Engineer: The target is gluconokinase from Dekkera bruxellensis. Its site is a patch of aromatic and aliphatic side chains from helices, strands and loops, bordered by charged residues.

The target sequence is: MTPSDHLIFIGGPSGTGKTTIATLLAQRLNGHYIEGDEYHPKANIDKMANGIPLTDEDRWPWLKKAQSDMKFETDERYIIVSCSLLKKKYRDFIREQNRESPISVKMFMLYDDFDQIYMRMTNRKGHYMKAGMLKSQFADLELPKDDEASVGVFKVYCKNKDPSKIEAEIVHAL

The starting design, an 82-residue minibinder, is: QEKSLAEQLEESLEEAEEFFKEEEEDPEALLDLALAIFVFFRIKAKNEEELEELEALFEKYYEEVAKAMAEMEEEEEEEEEE

A model of the two together, with the target as the first chain:
């Protein structure tokens, strides 16, 4: 029996194009896209740290978006989520939540060379960012290997590839 | 008695918290896991009542984690000032 719901995670470090790729994939599959970064907005954390209460606009923008996208009129549904998922144990934990369910889960870990991401991020609009934050993400990054590939968790090397080529590689592996 | 979908979500979120306590992980990763768990349960919800219960539970959880992250950022800033 073919799964009727497909959950696809687009992961990887900052600067690899997760949002761009996930948006293209959702358009191709006629699916629903959930931007994971909207669920950890730095502004909300800063408000809480300064004693400023969160508003409804701060708390649930992704939930309101997800509600508008929850129309299920077809036999198959694609839901694409972008979030980092840098370590294997996080990916394993998520996959283990798929208990007693016909949901198909696949994860695509986007990656590039440290220098490529750093140059791209620090030179946008002539601004620089701290190398320490990117180094921490790369230290955490555990690229999937063959054991994870056998259960639907793949790595995707982004160097010198247009977003459309990256998206096509993902579609081919679906 | 079968557990409600919201009760199942709550158990999964508690498992994620215990996982993180044992591993001392980045709290942003905890929010990523919580989001992933919520999406699984959101897909499974079959009616408005289940959806409302899941949303209320996740909202409560999100606020608790965001407070914890704010407290951890204060500690990190003190360490970086050395």
């Amino acid at each position: 029996m073919t799964p009727s719901d497909h959950l696809i995670f687009i992961g990887g470090p900052s600067g690899t194009g997760k949002t761009t790729i996930a948006t293209l994939l959702a358009q191709r599959l006629n699916g629903h896209y959930i931007e994971g970064d909207e669920y950890h907005p730095k502004a909300n954390i800063d408000k809480m740290a300064n004693g400023i209460p969160l508003t409804d606009e701060d708390r649930w923008p992704w939930l309101k978006k997800a509600q508008s996208d929850m129309k299920f009129e077809t036999d198959e549904r694609y839901i694409i989520v972008s979030c980092s998922l840098l370590k294997k144990k996080y990916r394993d934990f998520i996959r283990e939540q798929n208990r007693e369910s016909p949901i198909s889960v696949k994860m695509f870990m986007l990656y590039d060379d440290f220098d490529q991401i750093y140059m791209r991020m620090t030179n946008r609009k002539g601004h620089y960012m701290k190398a320490g934050m990117l180094k921490s993400q790369f230290a955490d990054l555990e690229l999937p290997k063959d054991d994870e590939a056998s259960v639907g968790v793949f790595k995707v090397y982004c160097k010198n590839k247009d977003p459309s080529k990256i998206e096509a590689e993902i579609v081919h592996a679906l | 008695q079968e557990k409600s979908l919201a009760e199942q979500l709550e158990e999964s979120l508690e498992e994620a918290e215990e996982f993180f306590k044992e591993e001392e992980e980045d709290p942003e990763a905890l929010l990523d896991l919580a989001l992933a768990i919520f999406v699984f349960f959101r897909i499974k919800a079959k009616n408005e009542e289940e959806l409302e219960e899941l949303e209320a539970l996740f909202e409560k959880y999100y606020e608790e984690v965001a407070k914890a992250m704010a407290e951890m950022e204060e500690e990190e800033e003190e360490e970086e000032e050395e």

Analyst: The binder lays its second helix across that patch, flanked by its first and third. All structures and binding effects here are model predictions, so experiments might show something different.

Engineer: The first trial puts glutamine in place of the binder's Glu15, aspartate in place of Ile43 and tryptophan in place of Phe58. Would it bind any differently from the start, our incumbent?

Analyst: Yes, far more weakly, by prediction. Ile43 lies against target Ile79 and Ile103. Aspartate pairs with target Arg77, but leaves Ile103 and brings a negative charge near target Asp5, a likely penalty. The other replacements cost a salt bridge to target Arg99 and contact with target Trp62, so blame may be shared.

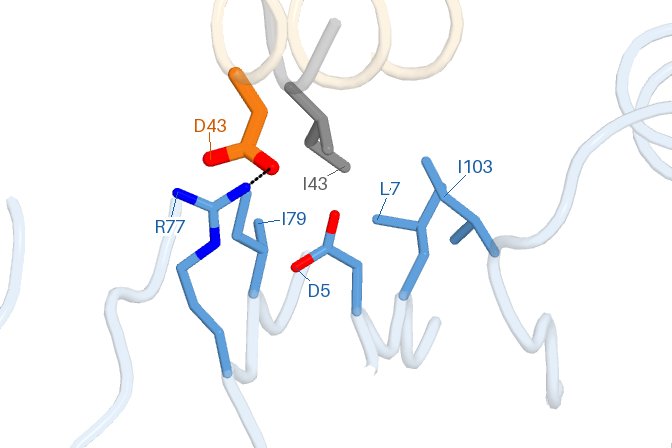
Aspartate in place of Ile43 near target Asp5, Arg77 and Ile79, with the old side chain gray, the new one orange and target residues blue. These views use one predicted model apiece and draw its polar contacts as dashes; the discussion ignores those that don't recur across predictions.

Engineer: Does aspartate in place of Glu25, with methionine in place of Arg42 and leucine in place of Ile43, reduce affinity?

Analyst: No, predicted affinity is about level, and the incumbent stays. Aspartate still pairs with target Lys87 and Lys89, methionine still meets target Met70, and leucine keeps isoleucine's partners. Each seems to preserve the chemistry its position uses.

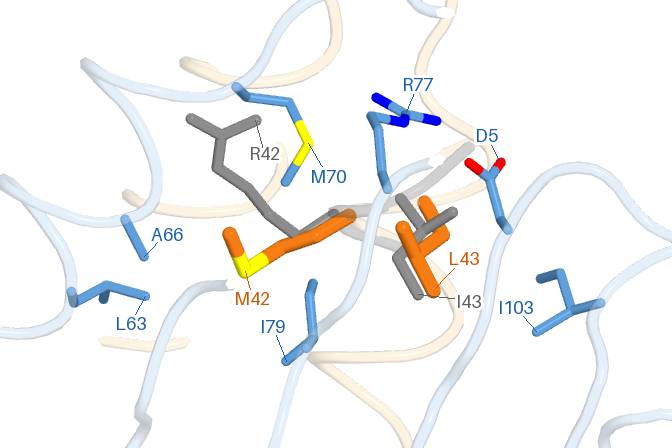
Leucine in place of Ile43 and methionine in place of Arg42, near target Met70, Ile79 and Ile103.

Engineer: Take tryptophan in place of both Phe19 and Tyr62, arginine in place of Leu33 and alanine in place of Glu59. Is affinity gained or lost?

Analyst: It is predicted to be reduced. Leu33 nestles against target Tyr90, Phe93 and Ile94, while arginine keeps only Tyr90, and its charge probably suits that greasy surface poorly. The hydrogen bonds from binder Glu59 and Tyr62 also disappear.

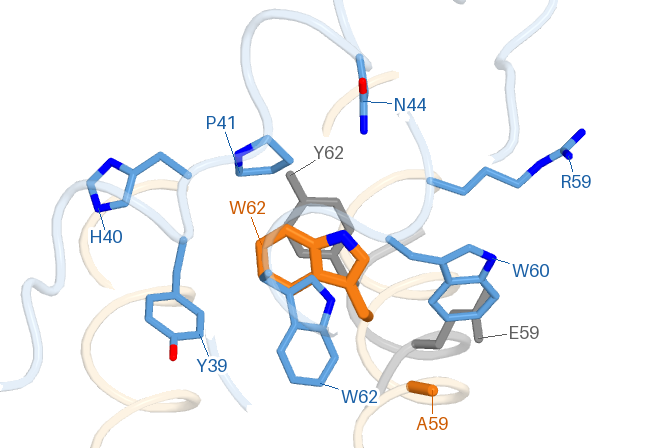
Tryptophan in place of Tyr62 and alanine in place of Glu59, near target Tyr39, Arg59 and Trp60.

Engineer: Suppose the binder has tyrosine in place of Leu31, alanine in place of Ile43, arginine in place of Lys44 and glycine in place of Phe58. Would it be poorer?

Analyst: Yes, a poorer binder is expected. Tyrosine adds a hydrogen bond to the backbone of target Tyr39, and arginine reaches target Ile103. However, alanine only grazes isoleucine's patch and glycine abandons target Trp60 and Trp62. Lost nonpolar contact may outweigh the additions.

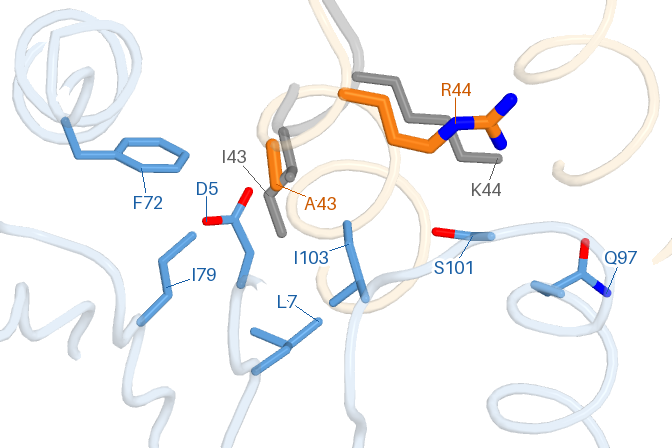
Alanine in place of Ile43 and arginine in place of Lys44, near target Ile79, Ser101 and Ile103.

Engineer: How does binding shift, if at all, with tyrosine in place of Leu33, valine in place of Phe38 and glycine in place of Glu59?

Analyst: Computed binding shifts downward. Tyrosine loses target Phe93, valine trades target Trp62 and Leu63 for Met70, and glycine gives up target Arg59 and Trp60. Glycine may also loosen the helix.

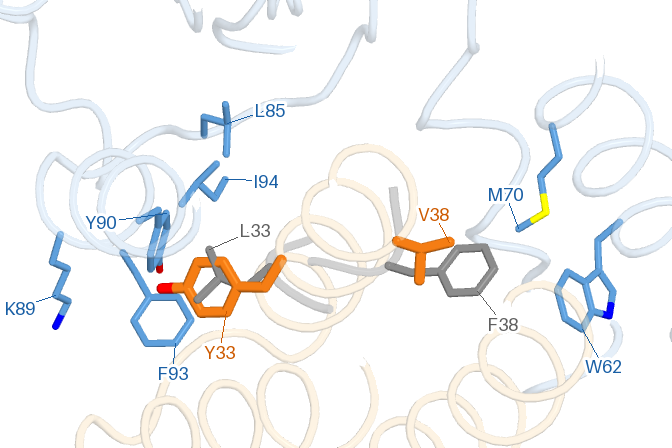
Tyrosine in place of Leu33 and valine in place of Phe38, near target Trp62, Met70, Tyr90 and Phe93.

Engineer: Does isoleucine in place of Leu31, with aspartate in place of Glu59 and tyrosine in place of Glu73, enhance binding?

Analyst: No, modelled binding is essentially unaltered. Position 31 switches from target His40 to Tyr39, and aspartate hardly reaches target Arg59. Tyrosine removes both a salt bridge to target Lys42 and a repulsion from target Asp46, which may offset each other.

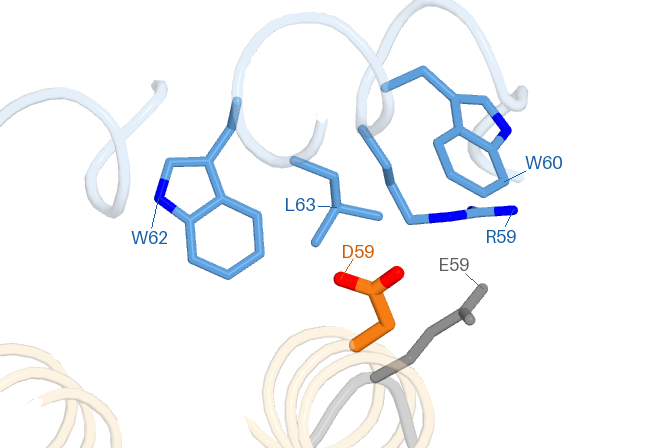
Aspartate in place of Glu59, near target Arg59 and Trp60.

Engineer: This trial has asparagine in place of Glu25, serine in place of Glu28, valine in place of Phe38 and tryptophan in place of Phe58. Would it bind differently from the incumbent?

Analyst: No, essentially no differently in the prediction. Asparagine forfeits the salt bridges but hydrogen-bonds to target Lys89 and Tyr90, and position 28 remains peripheral. Valine again leaves target Trp62 and Leu63, while tryptophan's new hydrogen bond to target Tyr39 may compensate.

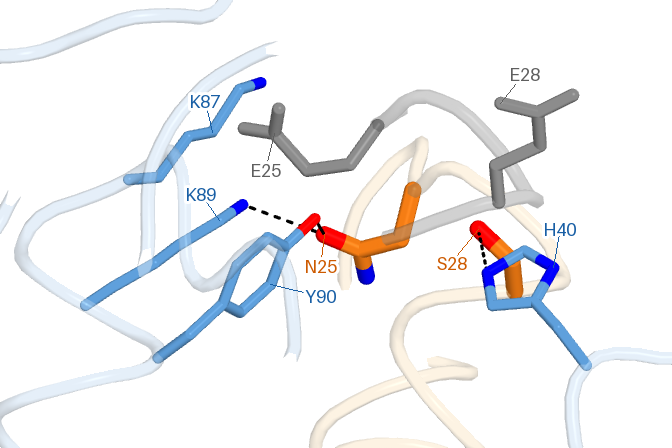
Asparagine in place of Glu25 and serine in place of Glu28, near target His40, Lys87, Lys89 and Tyr90.

Engineer: Does aspartate in place of Glu25, with tyrosine in place of Phe38 and alanine in place of Ile43, reduce affinity?

Analyst: Yes, it reduces predicted affinity. Aspartate retains both salt bridges, so suspicion falls on the others: tyrosine loses target Leu63, and alanine is too short to rest firmly on target Ile79 and Ile103.

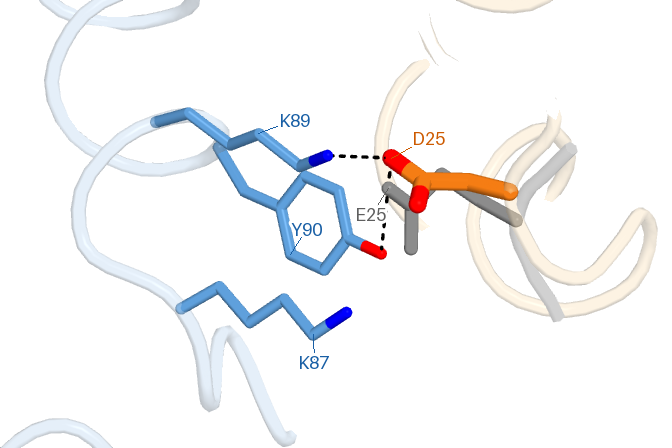
Aspartate in place of Glu25, near target Lys87, Lys89 and Tyr90.

Engineer: Explain whether affinity is gained or lost with serine in place of both Glu23 and Asp32, and glutamine in place of Glu74.

Analyst: Neither; computed affinity is conserved. The serines surrender a salt bridge to target Lys89 and hydrogen bonds to target His40 and Ser84, while position 74 stays marginal. The contacts don't explain why this costs so little.

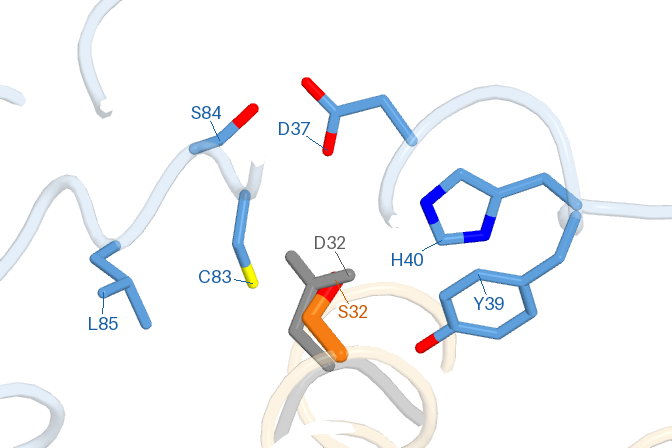
Serine in place of Asp32, near target His40, Cys83 and Ser84.

Engineer: Suppose we have proline in place of Ser12, alanine in place of Arg42, phenylalanine in place of Leu51 and aspartate in place of Glu59. Would the binder be poorer?

Analyst: Yes, it is predicted to be poorer. All four positions still touch the target, and aspartate pairs with target Arg59, but binder positions 12 and 55 lose their hydrogen bonds to target Gln97. Proline may also strain the first helix.

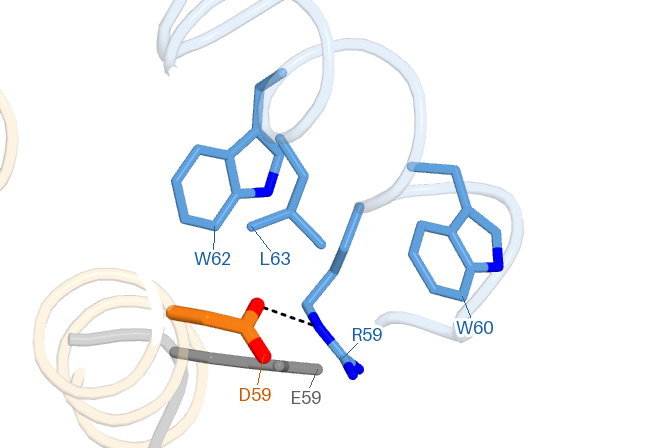
Aspartate in place of Glu59, near target Arg59 and Trp62.

Engineer: Can you tell me how binding shifts with phenylalanine in place of both Glu55 and Tyr62, and alanine in place of Phe58?

Analyst: Modelled binding doesn't shift appreciably. Alanine leaves target Trp60 and Trp62, and both phenylalanines forgo hydrogen bonds. Yet binder Phe55 still covers target Leu63 and Gln67, and binder Phe62 picks up target Trp60, perhaps standing in for the missing ring.

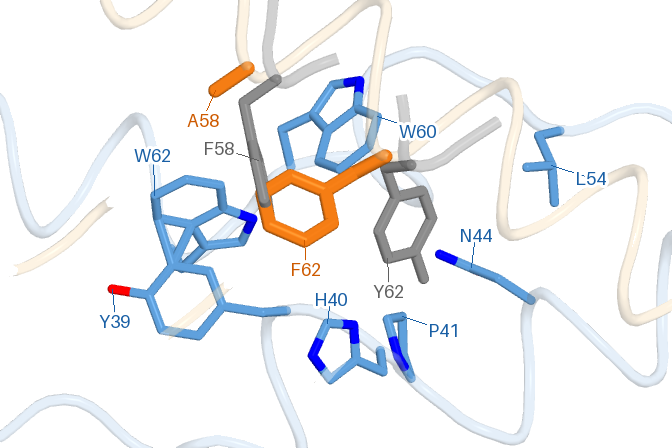
Phenylalanine in place of Tyr62 and alanine in place of Phe58, near target His40, Trp60 and Trp62.

Engineer: Consider asparagine in place of Glu23, phenylalanine in place of Leu33, lysine in place of Arg42 and aspartate in place of Glu59. Does that enhance binding?

Analyst: No, it reduces predicted binding. Asparagine loses the salt bridge to target Lys89, and aspartate loses target Arg59 and Trp60, though earlier trials tolerate similar losses. Lysine and phenylalanine keep their predecessors' partners. The ring may fit less comfortably than leucine, but the contacts don't settle it.

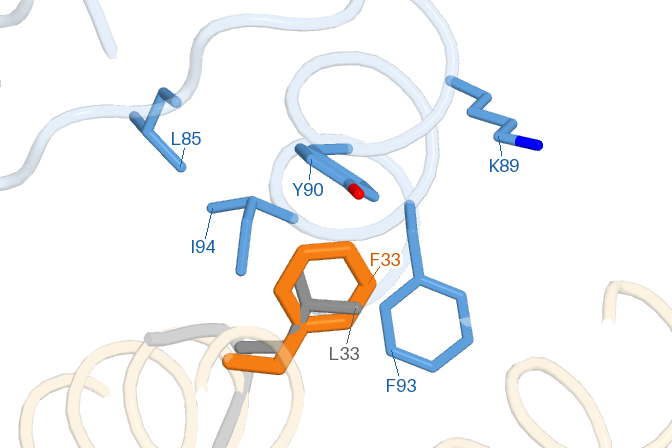
Phenylalanine in place of Leu33, near target Tyr90, Phe93 and Ile94.

Engineer: Now take valine in place of Phe20, aspartate in place of Glu25, leucine in place of Phe40 and phenylalanine in place of Tyr62. Would it bind any differently?

Analyst: Yes, more strongly by prediction, and all four replacements pass into the new incumbent. Leucine keeps target Leu7, Gln97, Asn98 and Ile103 while releasing Ile94 and Val105, so a smaller side chain may settle more easily there. Binder Phe62 exchanges hydrogen bonds for contact with target Trp62, valine leaves target Tyr90, and aspartate holds both lysines. No single replacement can take the credit.

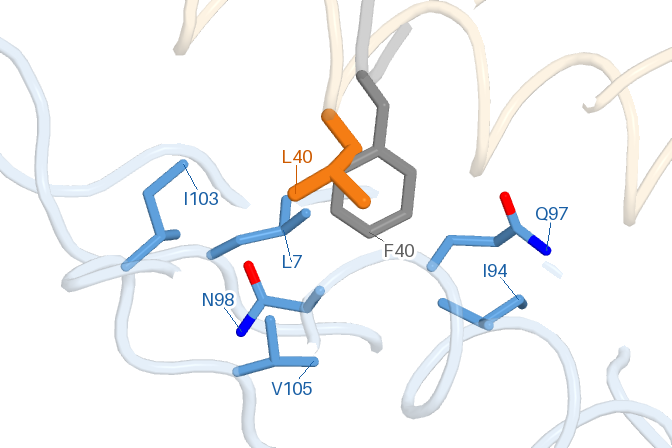
Leucine in place of Phe40, near target Leu7, Gln97, Asn98 and Ile103.

Engineer: On that incumbent, put histidine in place of Ile43, leucine in place of both Phe62 and Lys67, and tyrosine in place of Ala66. Does affinity fall?

Analyst: Yes, computed affinity falls. Histidine meets target Asp5 and Arg77 but loses nonpolar Leu7 and Phe72. Binder Leu62 trades target Tyr39 and Trp62 for Trp60, while position 67 keeps target Met48. The losses may outweigh tyrosine's new hydrogen bond to the backbone of target Tyr39.

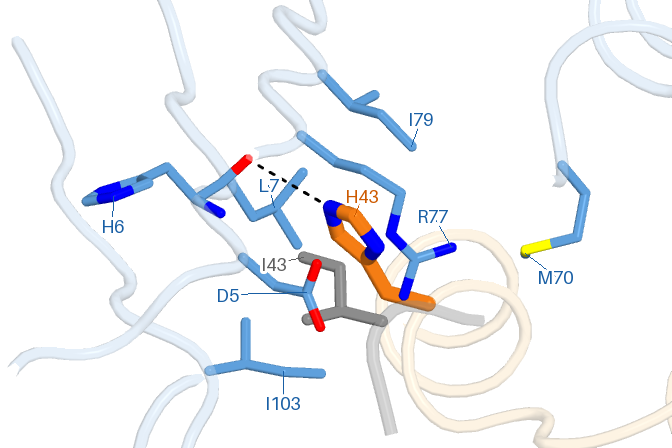
Histidine in place of Ile43, near target Asp5, Leu7, Arg77 and Ile79.

Engineer: Does the binder gain or lose affinity with glutamine in place of Glu15, methionine in place of Phe19 and alanine in place of Leu51?

Analyst: It gains predicted affinity, and all three are carried forward. Glutamine keeps target Phe93 but drops a hydrogen bond to Gln97, and alanine only brushes target Gln67. Methionine covers target Lys89, Tyr90 and Phe93 as the ring does. Its flexibility may let neighbours adjust: binder Val20 and Glu23 now reach target Tyr90, and Glu23 pairs with target Lys87, although binder Asp25 loses target Lys89.

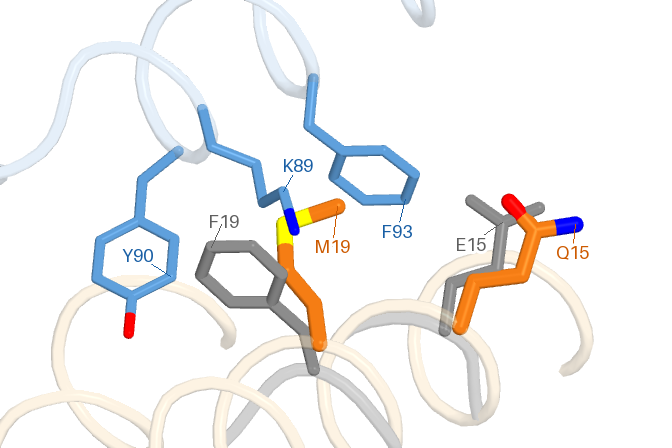
Methionine in place of Phe19 and glutamine in place of Glu15, near target Lys89, Tyr90 and Phe93, with the old binder laid onto the new pose.

Engineer: Suppose there is leucine in place of Met19, alanine in place of both Ile37 and Ile43, and glutamate in place of Ala66. Would the binder be poorer?

Analyst: No, it is expected to be about as good, so the incumbent stays. Leucine keeps methionine's partners, while the alanines shed nonpolar contacts. The binder also repositions, with its Ala43 forming a backbone hydrogen bond to target Ser4 and its Glu66 meeting target Trp60, which may compensate.

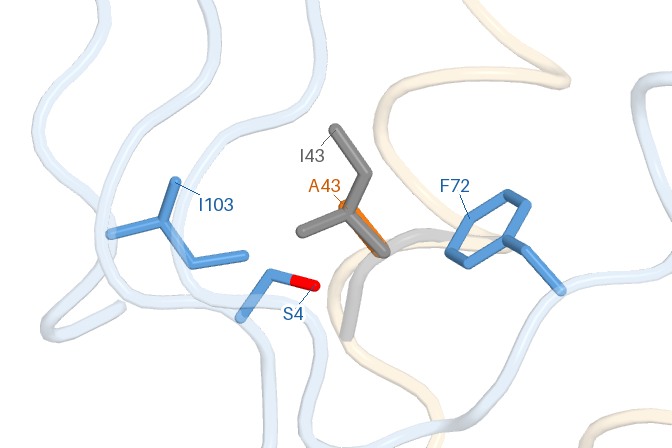
Alanine in place of Ile43, near target Ser4, Phe72 and Ile103, with the old binder laid onto the new pose.

Engineer: Take tryptophan in place of Ala36, glycine in place of Leu40, leucine in place of Ala51 and tyrosine in place of Glu63. Does that enhance binding?

Analyst: No, predicted binding drops sharply. Ala36 sits against target Phe9 and Ile94. Tryptophan touches more residues but probably crowds the site, since binder Asp32 loses target Cys83 and Ser84, and binder Val39 loses target Val81. Glycine largely vacates leucine's patch. Position 51 makes no lasting contact, and tyrosine's added reach to target Leu54 doesn't rescue the design.

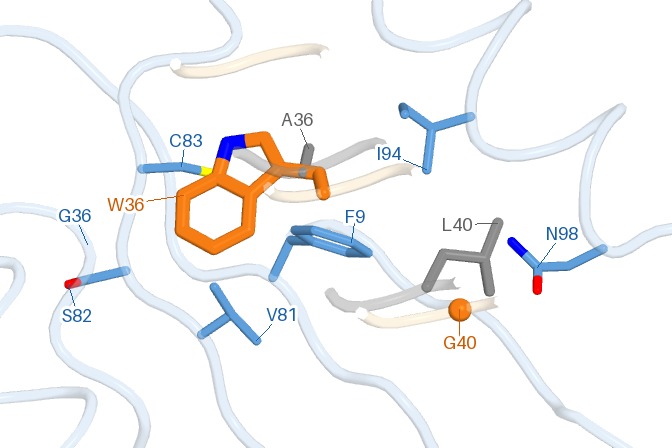
Tryptophan in place of Ala36 and glycine in place of Leu40, near target Phe9, Val81, Cys83, Ile94 and Asn98.

Engineer: Which design is best overall?

Analyst: The incumbent from the fifteenth trial, predicted to bind far better than the start. It carries Gln15, Met19, Val20, Asp25, Leu40, Ala51 and Phe62.

Its sequence is: QEKSLAEQLEESLEQAEEMVKEEEDDPEALLDLALAIFVLFRIKAKNEEEAEELEALFEKYFEEVAKAMAEMEEEEEEEEEE

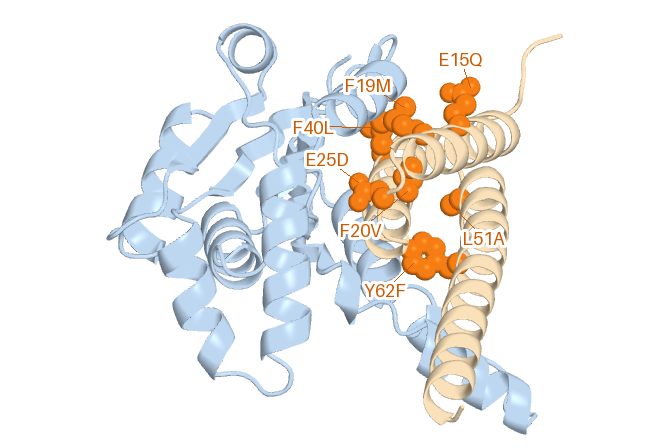
The whole final complex, with the target pale blue, the binder pale orange and side chains that differ from the start as orange spheres.

Engineer: What does this target want from a binder?

Analyst: Replacements come in groups, so these preferences are inferences. The predictions favor a nonpolar second helix with well-matched side-chain sizes: Leu33 and Ile37 against target Ile94 and its aromatic neighbours, a small Ala36 against target Phe9, Phe38 against target Trp62, and Val39, Leu40 and Ile43 around target Leu7.

On the flanks, they favor methionine or leucine at binder position 19, acidic or hydrogen-bonding groups facing target Lys87, Lys89 and Tyr90, and phenylalanine or tyrosine at binder position 62. Individual polar contacts often appear dispensable.

They disfavor combinations that put a ring or charge at binder position 33, bulk at 36, aspartate or histidine at 43, or glycine or proline within the helices. Alanine at 43 holds level only where the binder repositions. Overall, the predictions favor a comfortable fit over simply touching more of the target.